Engineer: The target is an anti-sigma factor antagonist: MDLTLATRDADGKTIVAVGGEIDVYTAPKLRDKITELVAAGVYDLVIDMEAVEFLDSTGLGVLVGGLKKVRAHDGSLHLVCTQDRLLKIFRITGLAKVFVIHQSADDALAAT

The starting minibinder is: ELQDILSDLAKNLYPVFKEKIKKGEIKEILEHKDFMRSVKQYAKTNEHMKKVYDMLIEAKANQ

Predicted complex (target, then binder):
Amino acid sequence: MDLTLATRDADGKTIVAVGGEIDVYTAPKLRDKITELVAAGVYDLVIDMEAVEFLDSTGLGVLVGGLKKVRAHDGSLHLVCTQDRLLKIFRITGLAKVFVIHQSADDALAAT
Amino acid sequence: ELQDILSDLAKNLYPVFKEKIKKGEIKEILEHKDFMRSVKQYAKTNEHMKKVYDMLIEAKANQ
């Protein structure tokens, strides 16, 4: 299995820990998880990307779509990412201005 | 499905890249080979990604 998803609740937020590759074959699994959480009334998400090995434009699209979905419910979607290679793509696409990106899950949970 | 995901991304990226091109700040994107390859690939089957790709290629040609 080339994508792993694990969820945990903490401090009124839900952390989705993502590992492996987010590409055309796996991005729908992440989208479906986000959709499931929002359908269950979870509107404050943290996507922990520290175990992500690859991210393409479908992965970026899922994140954008997820942010739009939670914002429709006055919620939030924050990211955890310290990998310079992934951070570069967020910077050059302008998505670093769109997402709040933290260096740790603890930082993301401390944010309001 | 996949097409909706790509369309959402492309619609977000298009205005951002248009502004970066106006400001002369697009070079780093044009030089990111993996990203450009991804956009080129999905432009083959997604009209919104094609608009993004065509804009980037035109900007590259005008440098």
């Amino acid at each position: 299995m080339d994508l792993t998803l694990a969820t945990r609740d903490a401090d009124g937020k839900t952390i989705v820990a993502v590992g492996g590759e987010i590409d055309v074959y796996t991005a729908p699994k992440l989208r479906d998880k986000i959709t499931e959480l929002v359908a269950a009334g979870v509107y404050d998400l943290v996507i922990d990307m520290e175990a992500v090995e690859f991210l393409d434009s479908t992965g970026l699209g899922v994140l954008v779509g997820g942010l739009k979905k939670v914002r429709a419910h006055d919620g939030s979607l924050h990211l955890v990412c310290t990998q310079d290679r992934l951070l570069k793509i967020f910077r050059i696409t302008g998505l670093a201005k769109v997402f709040v990106i933290h260096q740790s899950a603890d930082d993301a949970l401390a944010a309001t | 499905e996949l097409q909706d995901i790509l369309s959402d991304l492309a619609k977000n990226l298009y205005p951002v890249f248009k502004e970066k091109i106006k400001k002369g700040e697009i070079k780093e994107i044009l030089e990111h080979k993996d990203f450009m390859r991804s956009v080129k690939q999905y432009a083959k089957t997604n009209e919104h990604m094609k608009k993004v790709y065509d804009m980037l290629i035109e900007a590259k040609a005008n440098q």

Analyst: All structures and binding outcomes here are computed predictions, not measurements.

Engineer: How does the binder substitution L13H compare with the start?

Analyst: Predicted binding is much impaired. Leu13, in the binder's first helix, rests against target Thr93. With histidine there is no reliable placement of the binder, perhaps because this spot needs a nonpolar side chain.

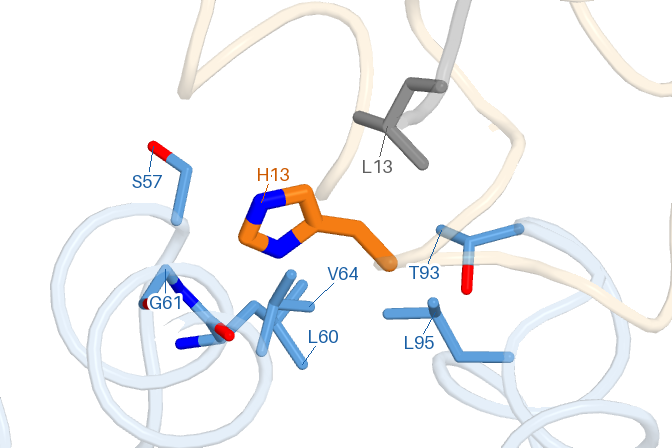
L13H overlaid on the earlier pose, with the old side chain gray, the new one orange, and target residues including Thr93 blue. In every panel, a dashed line is a polar contact in that particular model; only those that persist from model to model count as bonds in the text.

Engineer: What is the expected effect of N12F, next door?

Analyst: It's expected to enhance binding greatly, and it gives us a new working design. Asparagine touches target Val64, whereas phenylalanine reaches Gly94, Leu95 and Val98, probably burying a hydrophobic patch.

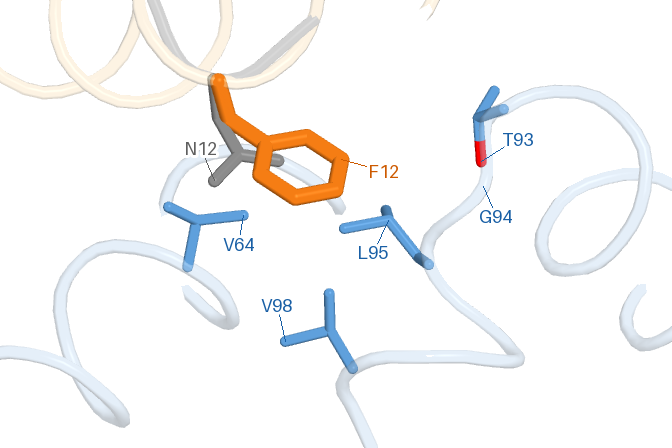
N12F beside target Val64, Gly94, Leu95 and Val98.

Engineer: Is binding preserved with Y42M, in the third helix?

Analyst: No, it's predicted to fall. Tyrosine lies against target Val24 and Thr58, while methionine keeps only Val24. The broad ring seems to cover this surface better, so it stays.

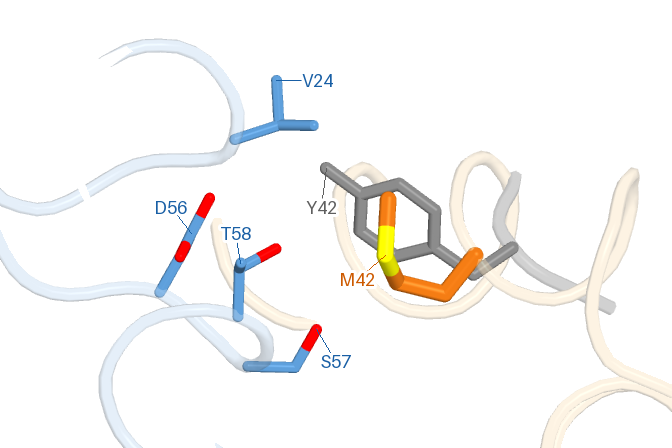
Y42M beside target Val24 and Thr58.

Engineer: How does E1W compare with the working design?

Analyst: Binding is predicted to be impaired. The binder's N-terminal glutamate makes a backbone hydrogen bond to target Arg31. Tryptophan instead spreads over Val24, Ala27, Pro28 and Arg31, but binder Leu2 loses target Thr58. The bulk may unsettle its neighbor.

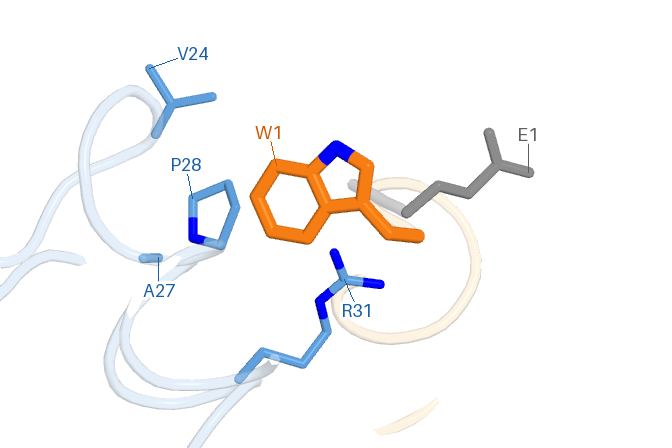
E1W beside target Val24, Ala27, Pro28 and Arg31.

Engineer: What should L2R do?

Analyst: It's expected to diminish binding. Leucine, at the start of the first helix, touches target Val24 and Thr58, and arginine retains only Val24. Binder Tyr42 gains a hydrogen bond to that valine's backbone, apparently too little compensation.

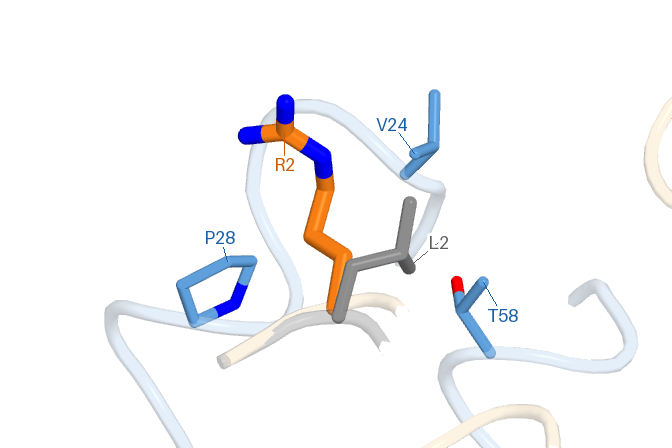
L2R beside target Val24, Pro28 and Thr58.

Engineer: Does binding hold up with L9F?

Analyst: No, the prediction is weaker binding. This first-helix leucine fits against target Ser57, Leu60 and Gly61. Phenylalanine trades Gly61 for Val64 and Leu95. Glycine lets a side chain approach the target helix closely, and leucine may fit that hollow better.

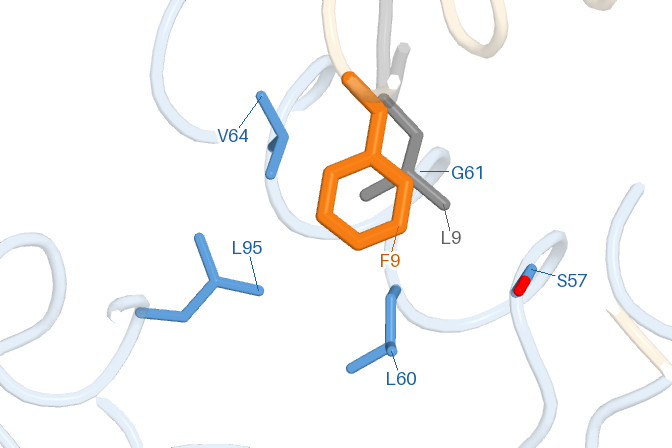
L9F beside target Ser57, Leu60, Gly61, Val64 and Leu95.

Engineer: Where does L2F stand against the working design?

Analyst: Modelled binding is far weaker. Of leucine's two target partners, phenylalanine keeps Thr58 and loses Val24. Binder Ile5 also loses Thr58, although contacts form elsewhere. Taken with the arginine round, this suggests leucine's size and shape matter.

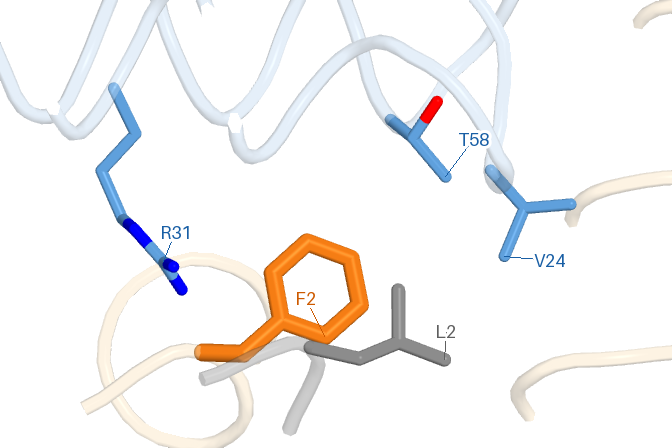
L2F beside target Val24, Arg31 and Thr58.

Engineer: What should come of I29V, in the second helix?

Analyst: It's expected to enhance binding, and it joins the working design. Both side chains touch target Ile92, and binder His32 gains target Lys88. Removing one carbon may let this region settle closer.

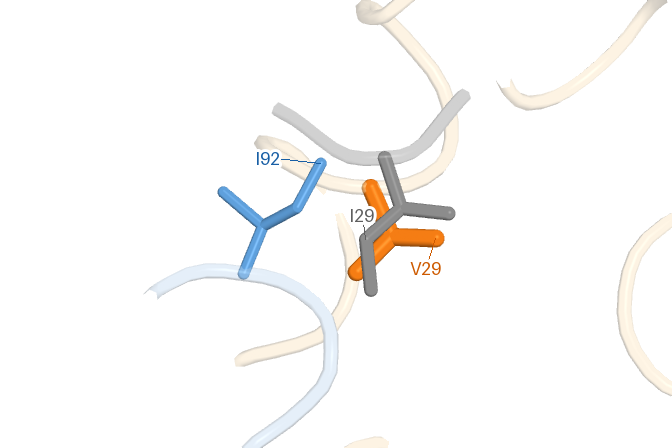
I29V beside target Ile92.

Engineer: Is binding preserved with V39S, in the third helix?

Analyst: Yes, essentially, in the prediction. Valine only grazes target Ser57, and serine has no consistent contact, suggesting a peripheral position. Binder His32 loses target Lys88, and binder Ser38 its hydrogen bond to the Ser57 backbone, at no clear cost. Valine stays.

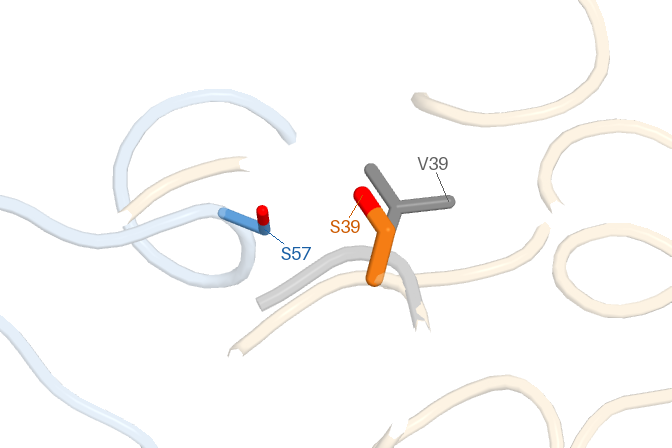
V39S beside target Ser57.

Engineer: How does the reversal F12N compare?

Analyst: Computed binding is much impaired. The packing against target Gly94, Leu95 and Val98 disappears, leaving asparagine just brushing Val64, consistent with the earlier round here.

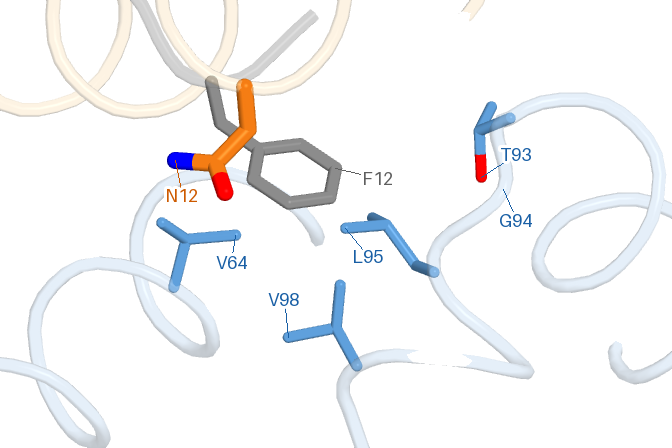
F12N beside target Val64, Gly94, Leu95 and Val98.

Engineer: And the effect of F12K?

Analyst: It's expected to diminish binding sharply. Lysine touches target Val64 in place of phenylalanine's three partners. A flexible, charged chain seems a poor cover for that nonpolar patch.

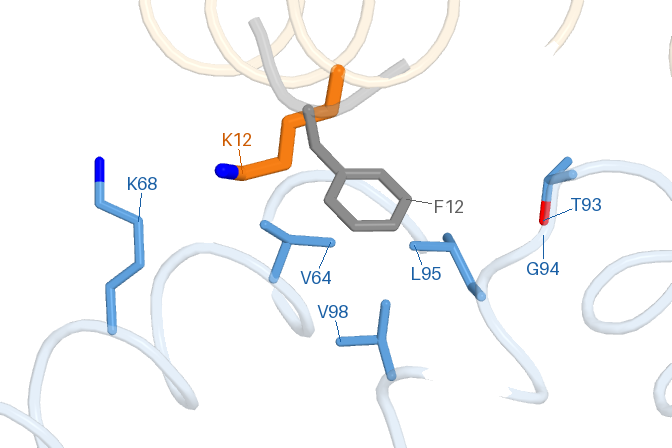
F12K beside target Val64, Lys68, Leu95 and Val98.

Engineer: Is binding maintained with L9P?

Analyst: No, it's predicted to drop steeply. Proline keeps target Gly61 but loses Ser57 and Leu60. The binder shifts, and its Leu2 and Ile5 lose contacts too. Proline lacks the backbone hydrogen that helices bond through, so it may distort the first helix.

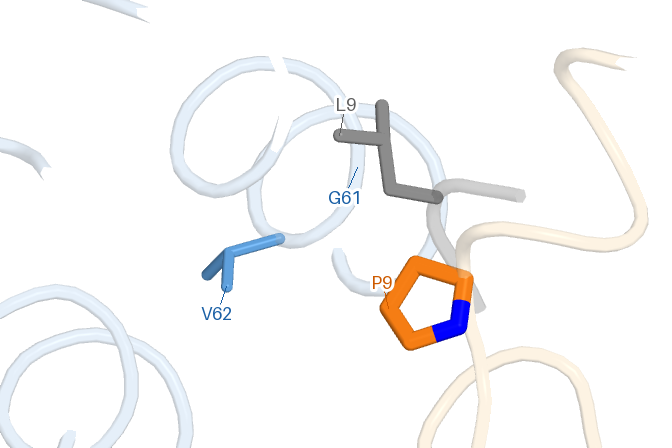
L9P beside target Gly61 and Val62, with the old binder overlaid on the new pose.

Engineer: How does E1S compare with the working design?

Analyst: Binding is predicted to improve, and serine is carried forward. The backbone hydrogen bond to target Arg31 gives way to a faint touch, and binder Leu6, His32 and Ser38 also lose contacts. These changes don't explain the gain.

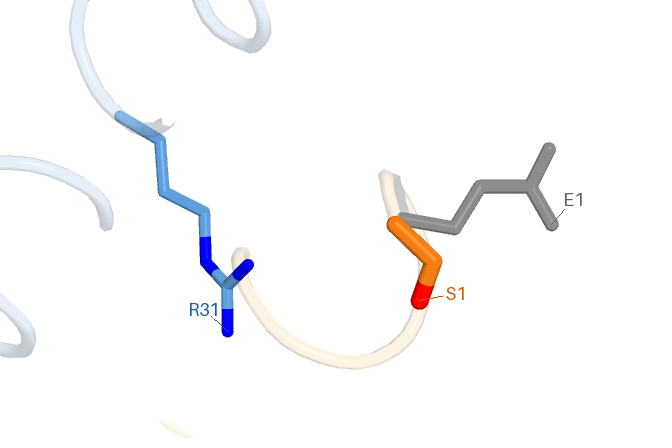
E1S beside target Arg31.

Engineer: What should L9M do?

Analyst: It's expected to diminish binding greatly. Methionine keeps target Ser57, Leu60 and Gly61. Despite gains elsewhere, however, binder Asp8 loses its salt bridge to target Lys68, and binder Phe12 loses target Val64 and Gly94. Leucine's particular shape may help seat this helix.

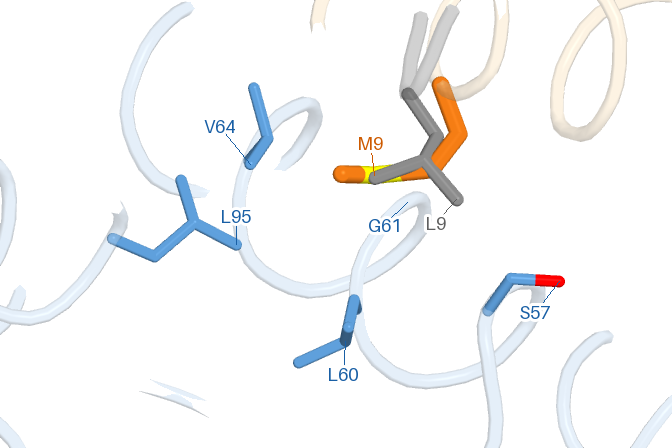
L9M beside target Ser57, Leu60 and Gly61.

Engineer: Does F12L preserve binding?

Analyst: No, predicted binding is much reduced. Leucine keeps target Val64 and Leu95 but misses Gly94 and Val98. Hydrophobicity without the ring's reach appears insufficient.

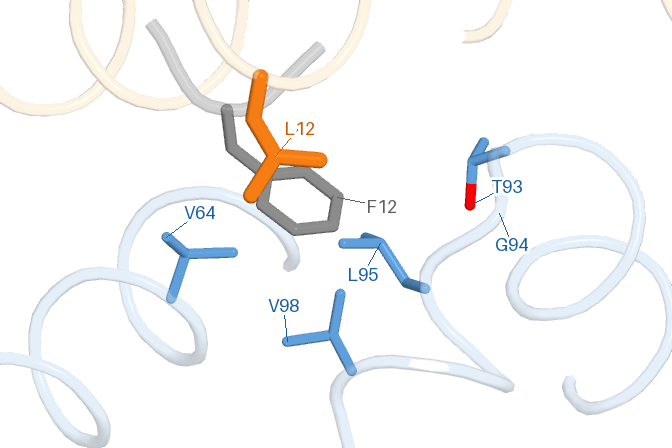
F12L beside target Val64, Gly94, Leu95 and Val98.

Engineer: Where does F12Y stand?

Analyst: It's predicted to be comparable to the working design, which keeps phenylalanine. Tyrosine retains packing against target Val64, Leu95 and Val98, and hydrogen bonds to the backbone of Thr93, Gly94 and Leu95. Those bonds may only repay the cost of taking its hydroxyl out of water.

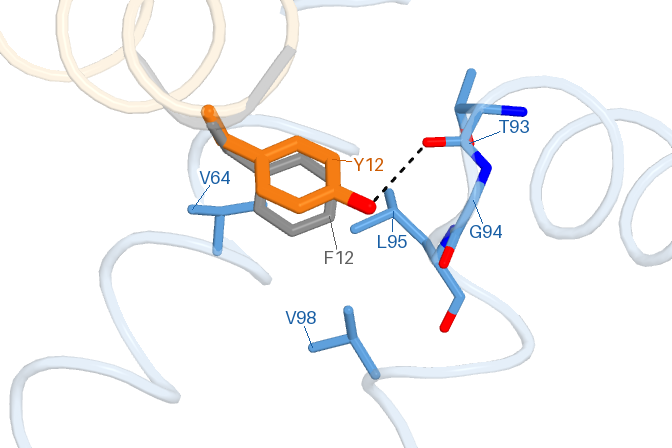
F12Y beside target Val64, Thr93, Gly94, Leu95 and Val98.

Engineer: What is the expected effect of K20H, late in the first helix?

Analyst: Binding is expected to diminish greatly. Lysine skims target Arg91 and Ile92, and histidine skims only Ile92, which hardly explains so large an effect. Binder Ile5, Phe12 and His32 also lose contacts, so the harm may be indirect.

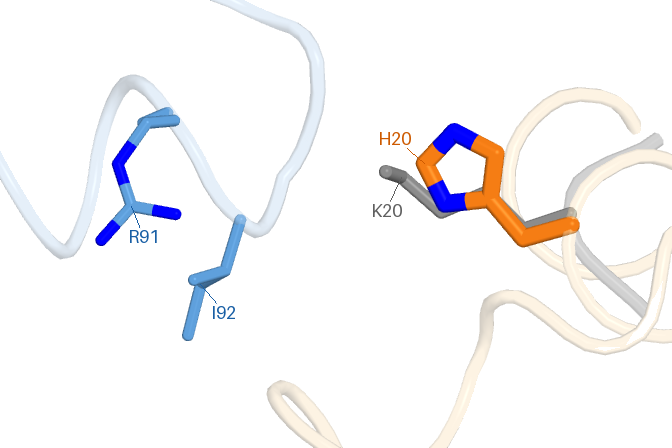
K20H beside target Arg91 and Ile92.

Engineer: Is binding preserved with V16H, one turn earlier?

Analyst: No, it's predicted to be far weaker. Valine lightly touches target Thr93 and Gly94, while histidine leaves the binder's placement uncertain. There may be no room for a larger, polar ring.

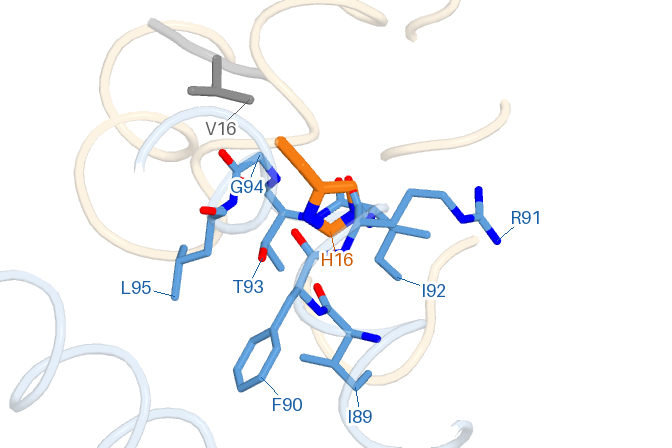
V16H overlaid on the earlier pose, beside target Ile92, Thr93 and Gly94.

Engineer: How does I5D, in the same helix, compare?

Analyst: Predicted binding improves, and the substitution is kept. Isoleucine touches target Ala27, Pro28, Arg31, Thr58, Gly61 and Val62; aspartate keeps only Gly61 and Val62. Binder Leu2 and Phe12 lose contacts, but binder Leu6 gains target Ser57 and Thr58, and binder Ser38 regains its bond to the Ser57 backbone. A smaller residue may allow better seating, though the contacts don't settle the cause.

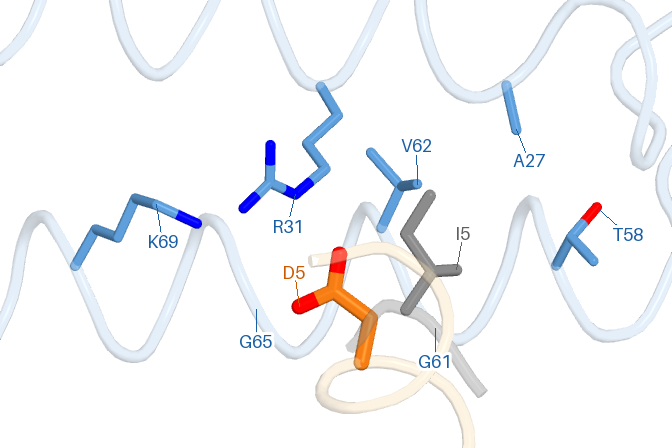
I5D beside target Arg31, Thr58, Gly61 and Val62.

Engineer: Which design is best overall?

Analyst: The one carrying E1S, I5D, N12F and I29V. Its interface is modelled with confidence, and it's predicted to bind far better than the start: SLQDDLSDLAKFLYPVFKEKIKKGEIKEVLEHKDFMRSVKQYAKTNEHMKKVYDMLIEAKANQ

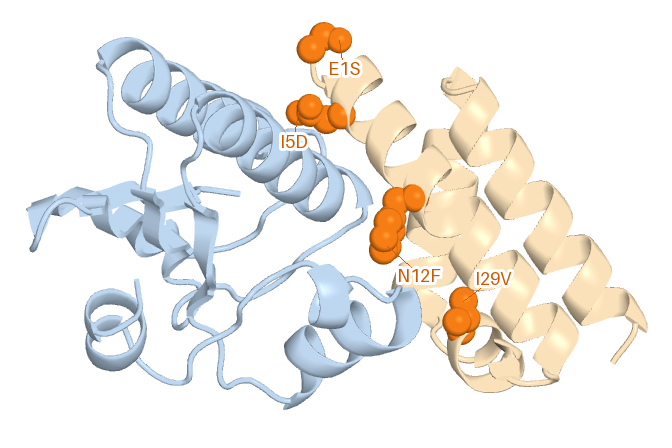
The final complex, with the target pale blue, the binder pale orange, and side chains differing from the start as orange spheres.

Engineer: What does this target want from a binder?

Analyst: The predictions favor an aromatic ring, phenylalanine or tyrosine, at binder position 12, over target Gly94, Leu95 and Val98. They favor leucine at position 9 against target Ser57, Leu60 and Gly61, with binder Leu2 and Tyr42 around target Thr58, and binder Leu13 on target Thr93. Smaller residues are preferred at binder positions 1, 5 and 29: serine, aspartate and valine, respectively.

The final model also has salt bridges from binder Asp8 and Glu28 to target Lys68 and Arg91, though no round tests them directly.

On the binder, the predictions argue against histidine at 13, 16 or 20, tryptophan at 1, and proline at 9. They also warn against treating hydrophobic residues as interchangeable at 2, 9, 12 and 42, where shape appears to matter as much as chemistry.